A tryptophan on a helix, with charged residues close by, is the landmark of this site on the DNA-directed RNA polymerase subunit Rpo11. The binder set against it is a nanobody of 116 residues.

Target sequence, possibly a single domain of the subunit: MELKAVKKDEKTLEVEVRGETFTLTNLLREELWNDKSVEESAQIKEHPYLSEPKIFVKVSRGSPETALEKACDRIISKLEEFKEEFKKALKK

Starting nanobody: QLQLVESGGGLVQAGGSMRLSCAASGTDDKWGVGWHRQAPGKQRELVAKIRYDKAGYDDSVKGRFTISRDNTKNTVYLQMNSLKVEDTAVYYCAARYVGYYPSSYWGQGTQVTVSS

Every structure and effect described here is computed rather than measured, with outcomes resting on how a structure prediction model scores the interface. Residues are numbered sequentially along each chain, without an antibody numbering scheme.

The target's tryptophan, Trp33, shares its helix with Arg29, Glu30 and Asn34. A loop leads from there into a strand that includes Glu39 through Ile44, and a separate loop supplies Ser60 and Arg61. The nanobody's second binding loop, CDR2, meets the helix and both target loops. Its third, CDR3, lies along the strand and forms backbone hydrogen bonds with target Gln43, while framework residues reach target Lys36, Glu39, Ser60 and Arg61. Each mutant is made from the best design so far, the incumbent, and compared with it.

The first mutant has tyrosine in place of Arg51, a CDR2 residue that forms a salt bridge with target Glu30 and lies against Trp33. It is predicted to bind more weakly, and the starting design remains the incumbent. The model cannot place this mutant on the target with confidence, so its contacts are unknown. Tyrosine could in principle rest against a tryptophan, but it has no positive charge to offer a glutamate, which may be the cost.

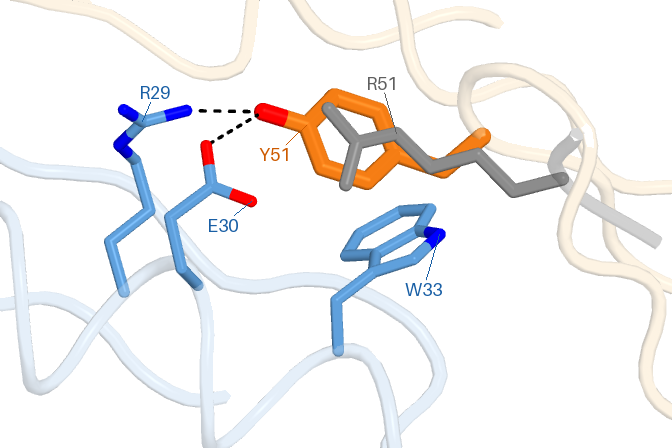
Tyrosine (orange) in place of the binder's Arg51 (gray), with target Arg29, Glu30 and Trp33 in blue. Here and below, any dashes link polar atoms that lie close in one sampled model; the discussion ignores those that don't recur across predictions.

In CDR3, serine is tried in place of Val98, which nestles against target Arg29 and Trp33. Computed binding goes down, and valine stays. No reliable arrangement of the complex emerges. A small polar side chain is probably a poor substitute for valine's branched hydrocarbon beside the indole ring of a tryptophan.

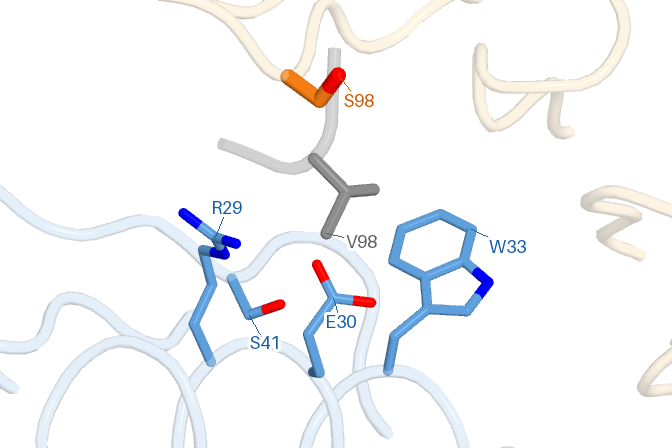
Serine in place of Val98, laid onto the earlier design's pose, with target Arg29, Glu30, Trp33 and Ser41.

The next mutant carries arginine in place of Lys54, a CDR2 residue that only grazes target Asn34. The mutation is predicted to be tolerated, with essentially no change, and is not carried forward. Arginine does form a hydrogen bond with Asn34. The charge is the same as before, however, and a hydrogen bond at the margin of an interface often adds little, since water can satisfy the same groups.

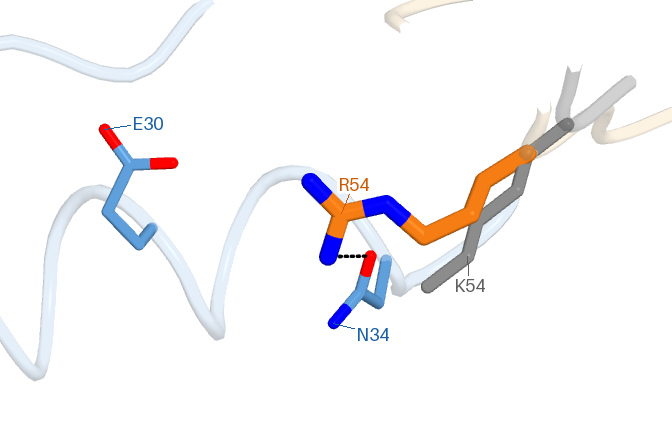
Arginine in place of Lys54, with target Glu30 and Asn34.

Also in CDR2, arginine goes in place of Tyr52, which has no consistent contact with the target. This mutant is predicted to bind more tightly and becomes the incumbent. Arg52 forms a salt bridge with target Glu30, joining its neighbor Arg51 there. Elsewhere, binder Asp58 loses its close packing against target Arg61 while keeping the salt bridge, and the backbone of binder Ser103 loses a hydrogen bond to target Glu40. The added charge pair apparently outweighs these losses.

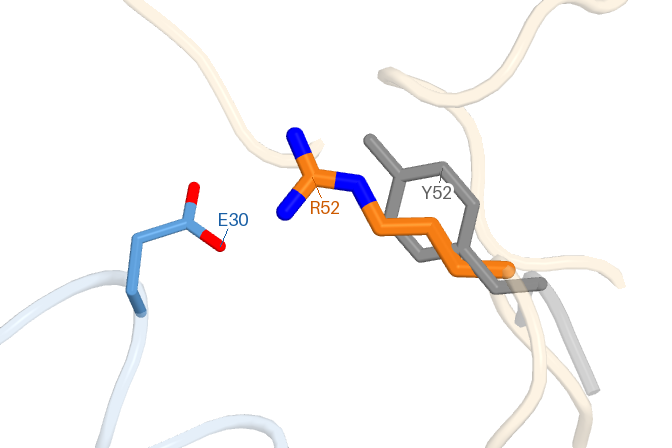
Arginine in place of Tyr52, with target Glu30.

With Arg52 now present, tyrosine is again put in place of Arg51, which still pairs with target Glu30 and leans on Trp33. The mutant is far inferior by the score and is set aside. Its position on the target is uncertain, but the result suggests that Arg52 cannot stand in for Arg51. Of the two arginines, only Arg51 engages the tryptophan as well as the glutamate.

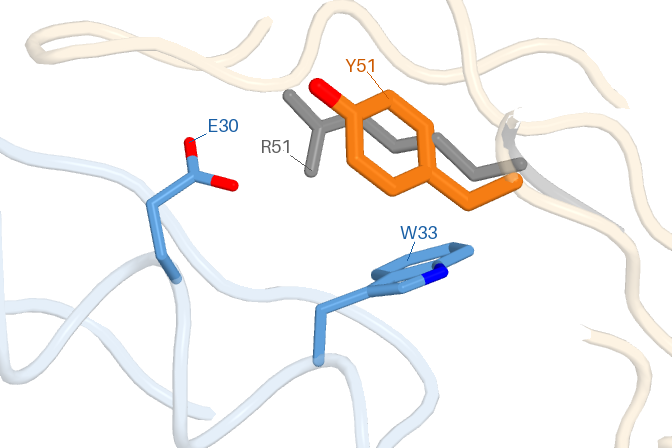
Tyrosine in place of Arg51, superimposed on the earlier design's pose, with target Glu30 and Trp33.

Serine in place of Tyr97 alters a CDR3 residue that has only glancing contact with target Ser41 and Ala42. The mutation is predicted to weaken binding greatly, so tyrosine is retained. The mutant yields no dependable complex, and the old contacts are too slight to explain the loss. One possibility is that the aromatic ring supports the shape of CDR3.

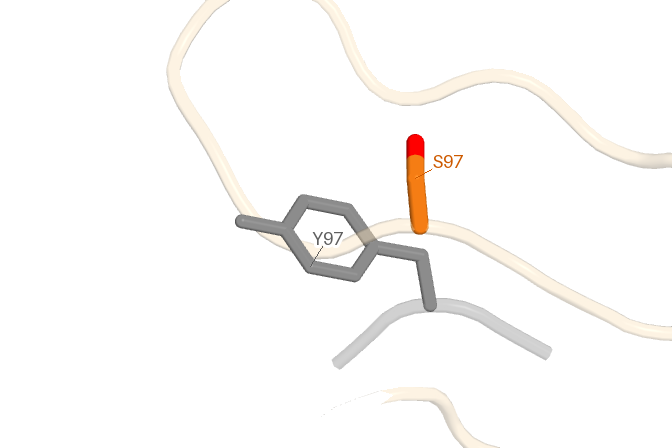
Serine in place of Tyr97, with no target residue near enough to be drawn.

Next comes leucine in place of Val98. In the incumbent, this valine sits against target Arg29 and Trp33, and its backbone makes a hydrogen bond to Arg29. Computed binding drops steeply, and the incumbent stands. The model finds no convincing fit for the mutant. Since polar serine and the larger, still hydrophobic leucine both lose to valine, the position seems to select for size and shape as well as nonpolar character.

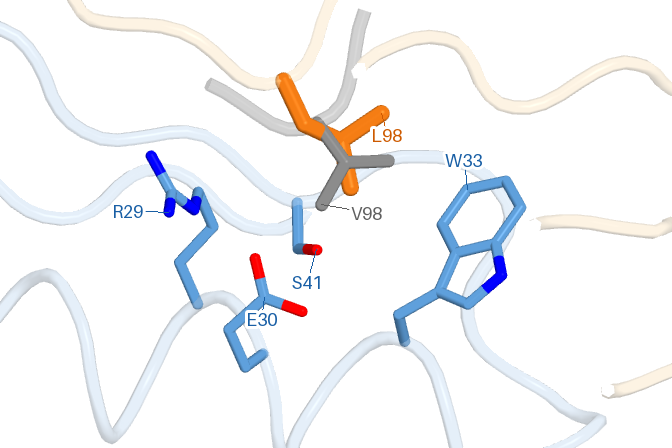
Leucine in place of Val98, with target Arg29, Glu30, Trp33 and Ser41.

Another mutant has glutamate in place of Lys49. This CDR2 lysine donates hydrogen bonds to the backbone of target Trp33, Asp35 and Val38, and lies alongside Trp33 and Lys36. The mutation is predicted to be severely damaging and is dropped. No trustworthy contacts can be read for the glutamate. Backbone carbonyl oxygens at the end of a helix make a good site for an ammonium group, whereas a carboxylate cannot donate to them and would probably be repelled.

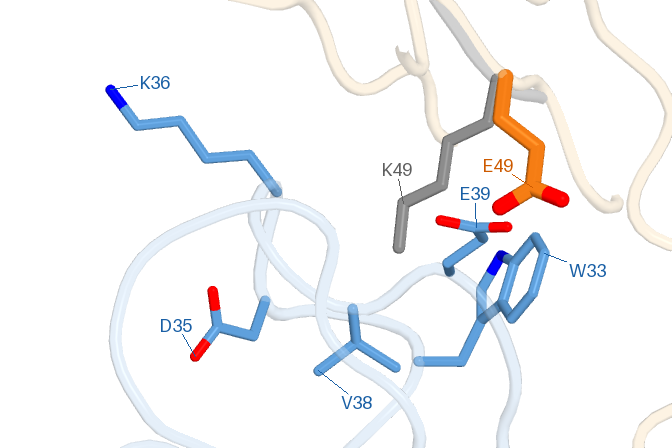
Glutamate in place of Lys49, laid onto the earlier design's pose, with target Trp33, Asp35, Lys36, Val38 and Glu39.

Valine in place of Lys49 presents a neutral side chain to the same stretch of target backbone. The mutant is predicted to bind much more weakly, and lysine stays. Again the complex is left unresolved. Repulsion alone cannot account for both results at this position, so the likelier common cause is loss of the lysine's long reach and hydrogen-bonding tip.

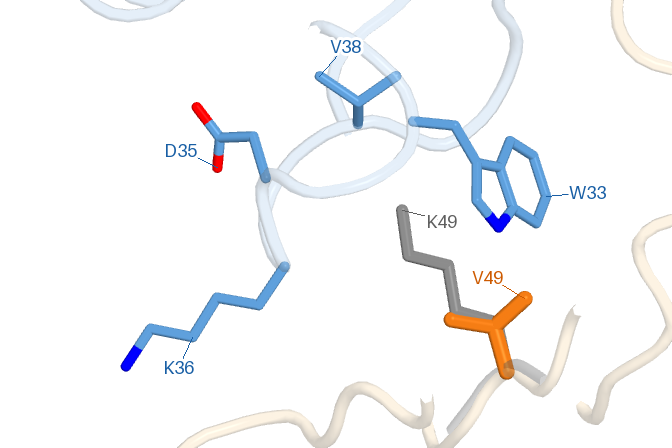
Valine in place of Lys49, overlaid on the earlier design's pose, with target Trp33, Asp35, Lys36 and Val38.

In CDR1, valine is introduced in place of Gly32, which just brushes target Trp33. By the score this mutant is far inferior, and it is discarded. With no secure placement to inspect, the cause remains a conjecture. A side chain here may crowd the tryptophan or nearby binder residues, or the loop may need a backbone conformation that glycine adopts most easily.

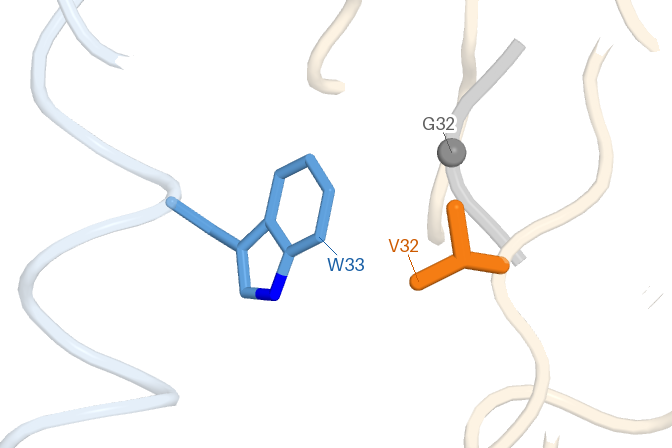
Valine in place of Gly32, with target Trp33.

Alanine in place of Asp58 changes a CDR2 residue that forms a salt bridge with target Arg61. Computed binding falls sharply, and the aspartate is kept. The model does not settle on a binding mode. Alanine has no carboxylate to pair with the arginine, which suggests that this charge pair helps to anchor the nanobody at a point away from the helix.

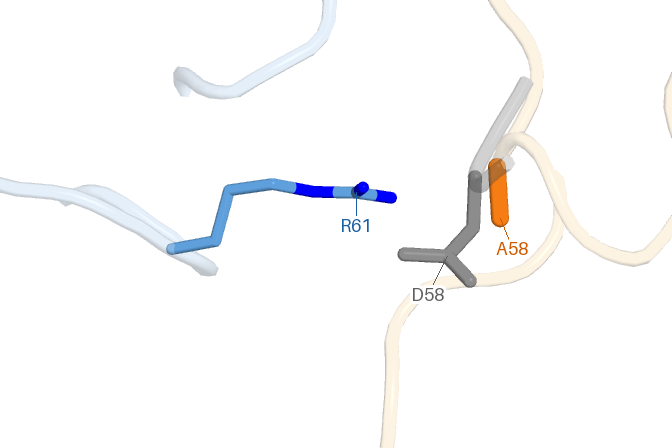
Alanine in place of Asp58, with target Arg61.

Leucine is then tried in place of Arg51, the partner of target Glu30 and Trp33. The mutation is predicted to weaken binding markedly and is not adopted. Where the leucine would sit is unclear. It could supply hydrocarbon surface to the tryptophan but no charge to the glutamate, so, as with tyrosine, nonpolar contact alone appears insufficient.

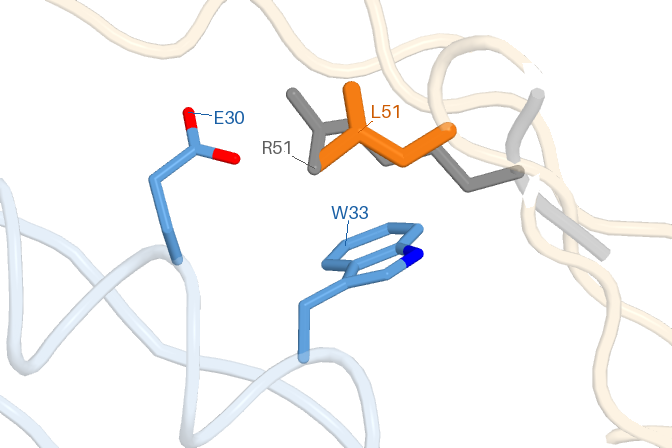
Leucine in place of Arg51, with target Glu30 and Trp33.

The following mutant carries tryptophan in place of Arg96. In the incumbent, this CDR3 arginine touches target Trp33 and lies against Glu39 and Glu40, forming salt bridges with both. The mutant is predicted to bind far more weakly, leaving the incumbent unchanged. No credible complex is obtained. Either the lost charge or the bulk of a rigid indole could be responsible, and this mutant alone cannot separate the two.

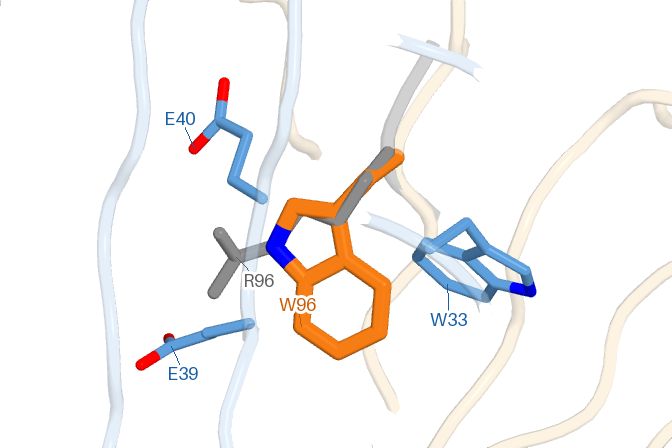
Tryptophan in place of Arg96, with target Trp33, Glu39 and Glu40.

Farther along CDR3, histidine goes in place of Pro102, whose ring rests on target Ala42 and Ile44. This mutation is predicted to be highly damaging, and proline remains. The mutant's contacts cannot be assigned with confidence. Proline offers a compact nonpolar surface and restrains the backbone, so a larger, more polar histidine may both suit the patch poorly and loosen the adjoining backbone pairing with target Gln43.

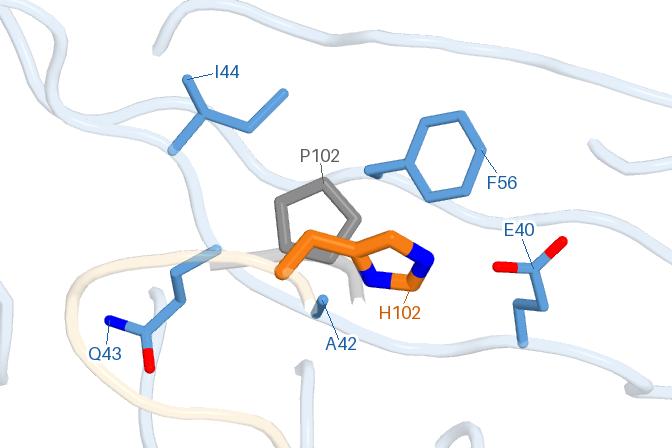
Histidine in place of Pro102, laid onto the earlier design's pose, with target Glu40, Ala42, Gln43, Ile44 and Phe56.

Isoleucine in place of Arg51 returns to the residue that spans target Glu30 and Trp33. Computed binding goes down a long way, and arginine is retained. This mutant, too, lacks a well-defined position on the target. Tyrosine, leucine and isoleucine differ in shape but are all uncharged, which points to a need for arginine's combination of length and positive charge.

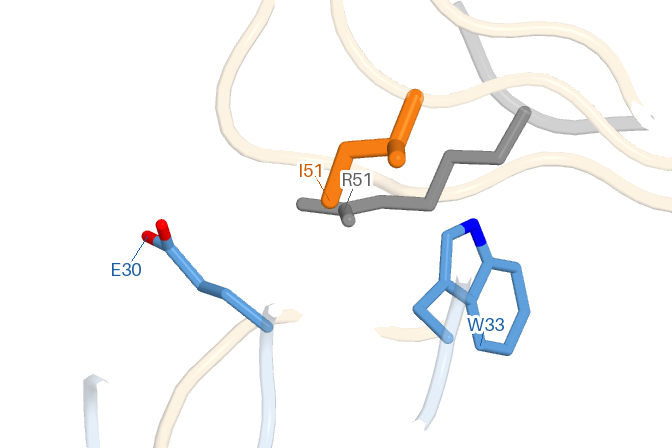
Isoleucine in place of Arg51, with target Glu30 and Trp33.

Asparagine is next put in place of Arg96, the residue that contacts target Trp33 and pairs with Glu39 and Glu40. The mutation is predicted to be advantageous, and the mutant, which also carries Arg52, becomes the incumbent. Asn96 only skims the two glutamates, so the salt bridges are gone, while binder Asp58 regains its close packing against target Arg61. These contacts do not fully explain the gain. A smaller polar residue may let the surfaces settle together more comfortably, and the earlier loss with tryptophan now looks more like a matter of bulk than of missing charge.

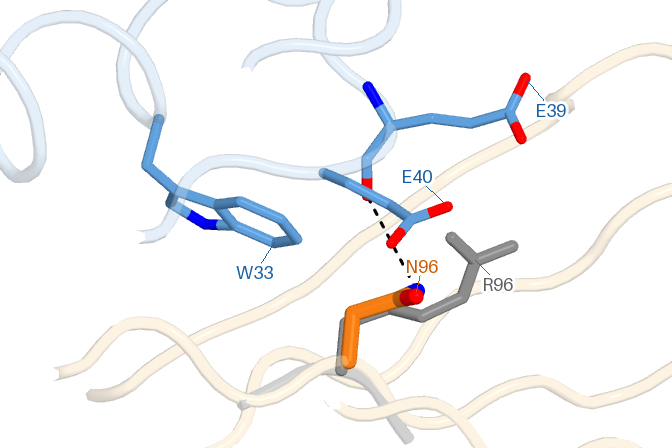
Asparagine in place of Arg96, with target Trp33, Glu39 and Glu40.

On this new incumbent, tyrosine is tested in place of Gly32, still in faint contact with target Trp33. The mutant is predicted to bind much more weakly, and glycine stays. The model gives no reliable view of the new ring's contacts. Valine and tyrosine both fare badly here, consistent with either a shortage of room or a backbone that depends on glycine.

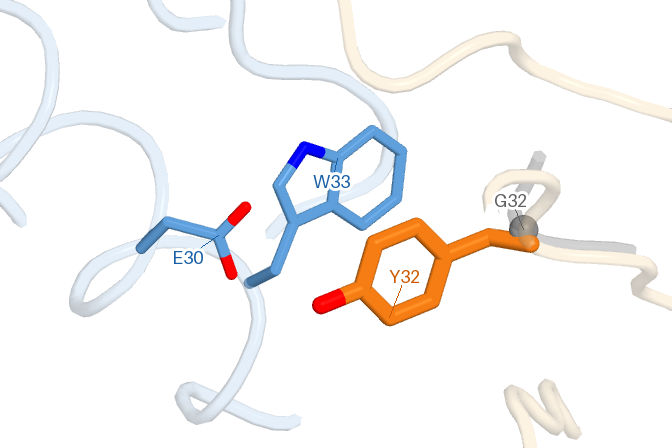
Tyrosine in place of Gly32, with target Glu30 and Trp33.

The best design overall has arginine in place of Tyr52 and asparagine in place of Arg96. It is far superior to the starting nanobody by the score, and its interface is predicted with moderate confidence.

Final nanobody: QLQLVESGGGLVQAGGSMRLSCAASGTDDKWGVGWHRQAPGKQRELVAKIRRDKAGYDDSVKGRFTISRDNTKNTVYLQMNSLKVEDTAVYYCAANYVGYYPSSYWGQGTQVTVSS

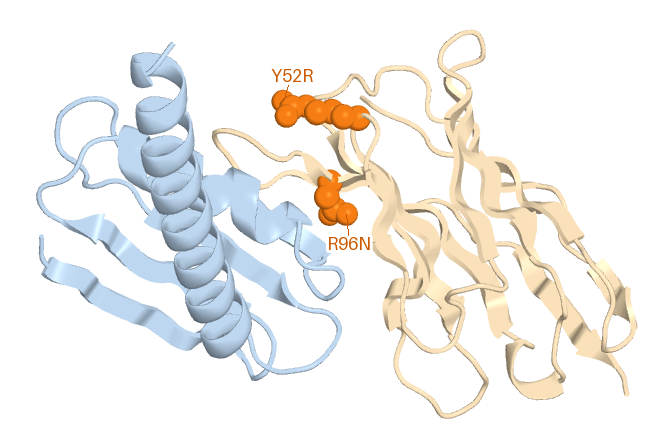
The whole final complex, with the target in pale blue, the binder in pale orange and the side chains that differ from the start, Arg52 and Asn96, as orange spheres.

The predictions favor a binder that brings long, positively charged side chains to the target helix. Binder Arg51 engages both Glu30 and Trp33, Arg52 adds a salt bridge to Glu30, and Lys49 meets the backbone where the helix runs into a loop. Uncharged replacements at binder position 51, and acidic or short nonpolar ones at 49, are disfavored. Opposite target Arg61, the preference is for an acidic side chain, supplied by Asp58.

Nonpolar contact is best kept compact in these models, with binder Val98 against target Arg29 and Trp33, and Pro102 against Ala42, Ile44 and Phe56. Between them, the backbones of binder Gly99 and Tyr101 pair with target Gln43. The predictions also favor keeping the binder's Gly32 and Tyr97, however slight their direct contacts. At binder position 96 they prefer a modest polar side chain to a bulky aromatic one, and even to an arginine that forms salt bridges with the target's Glu39 and Glu40.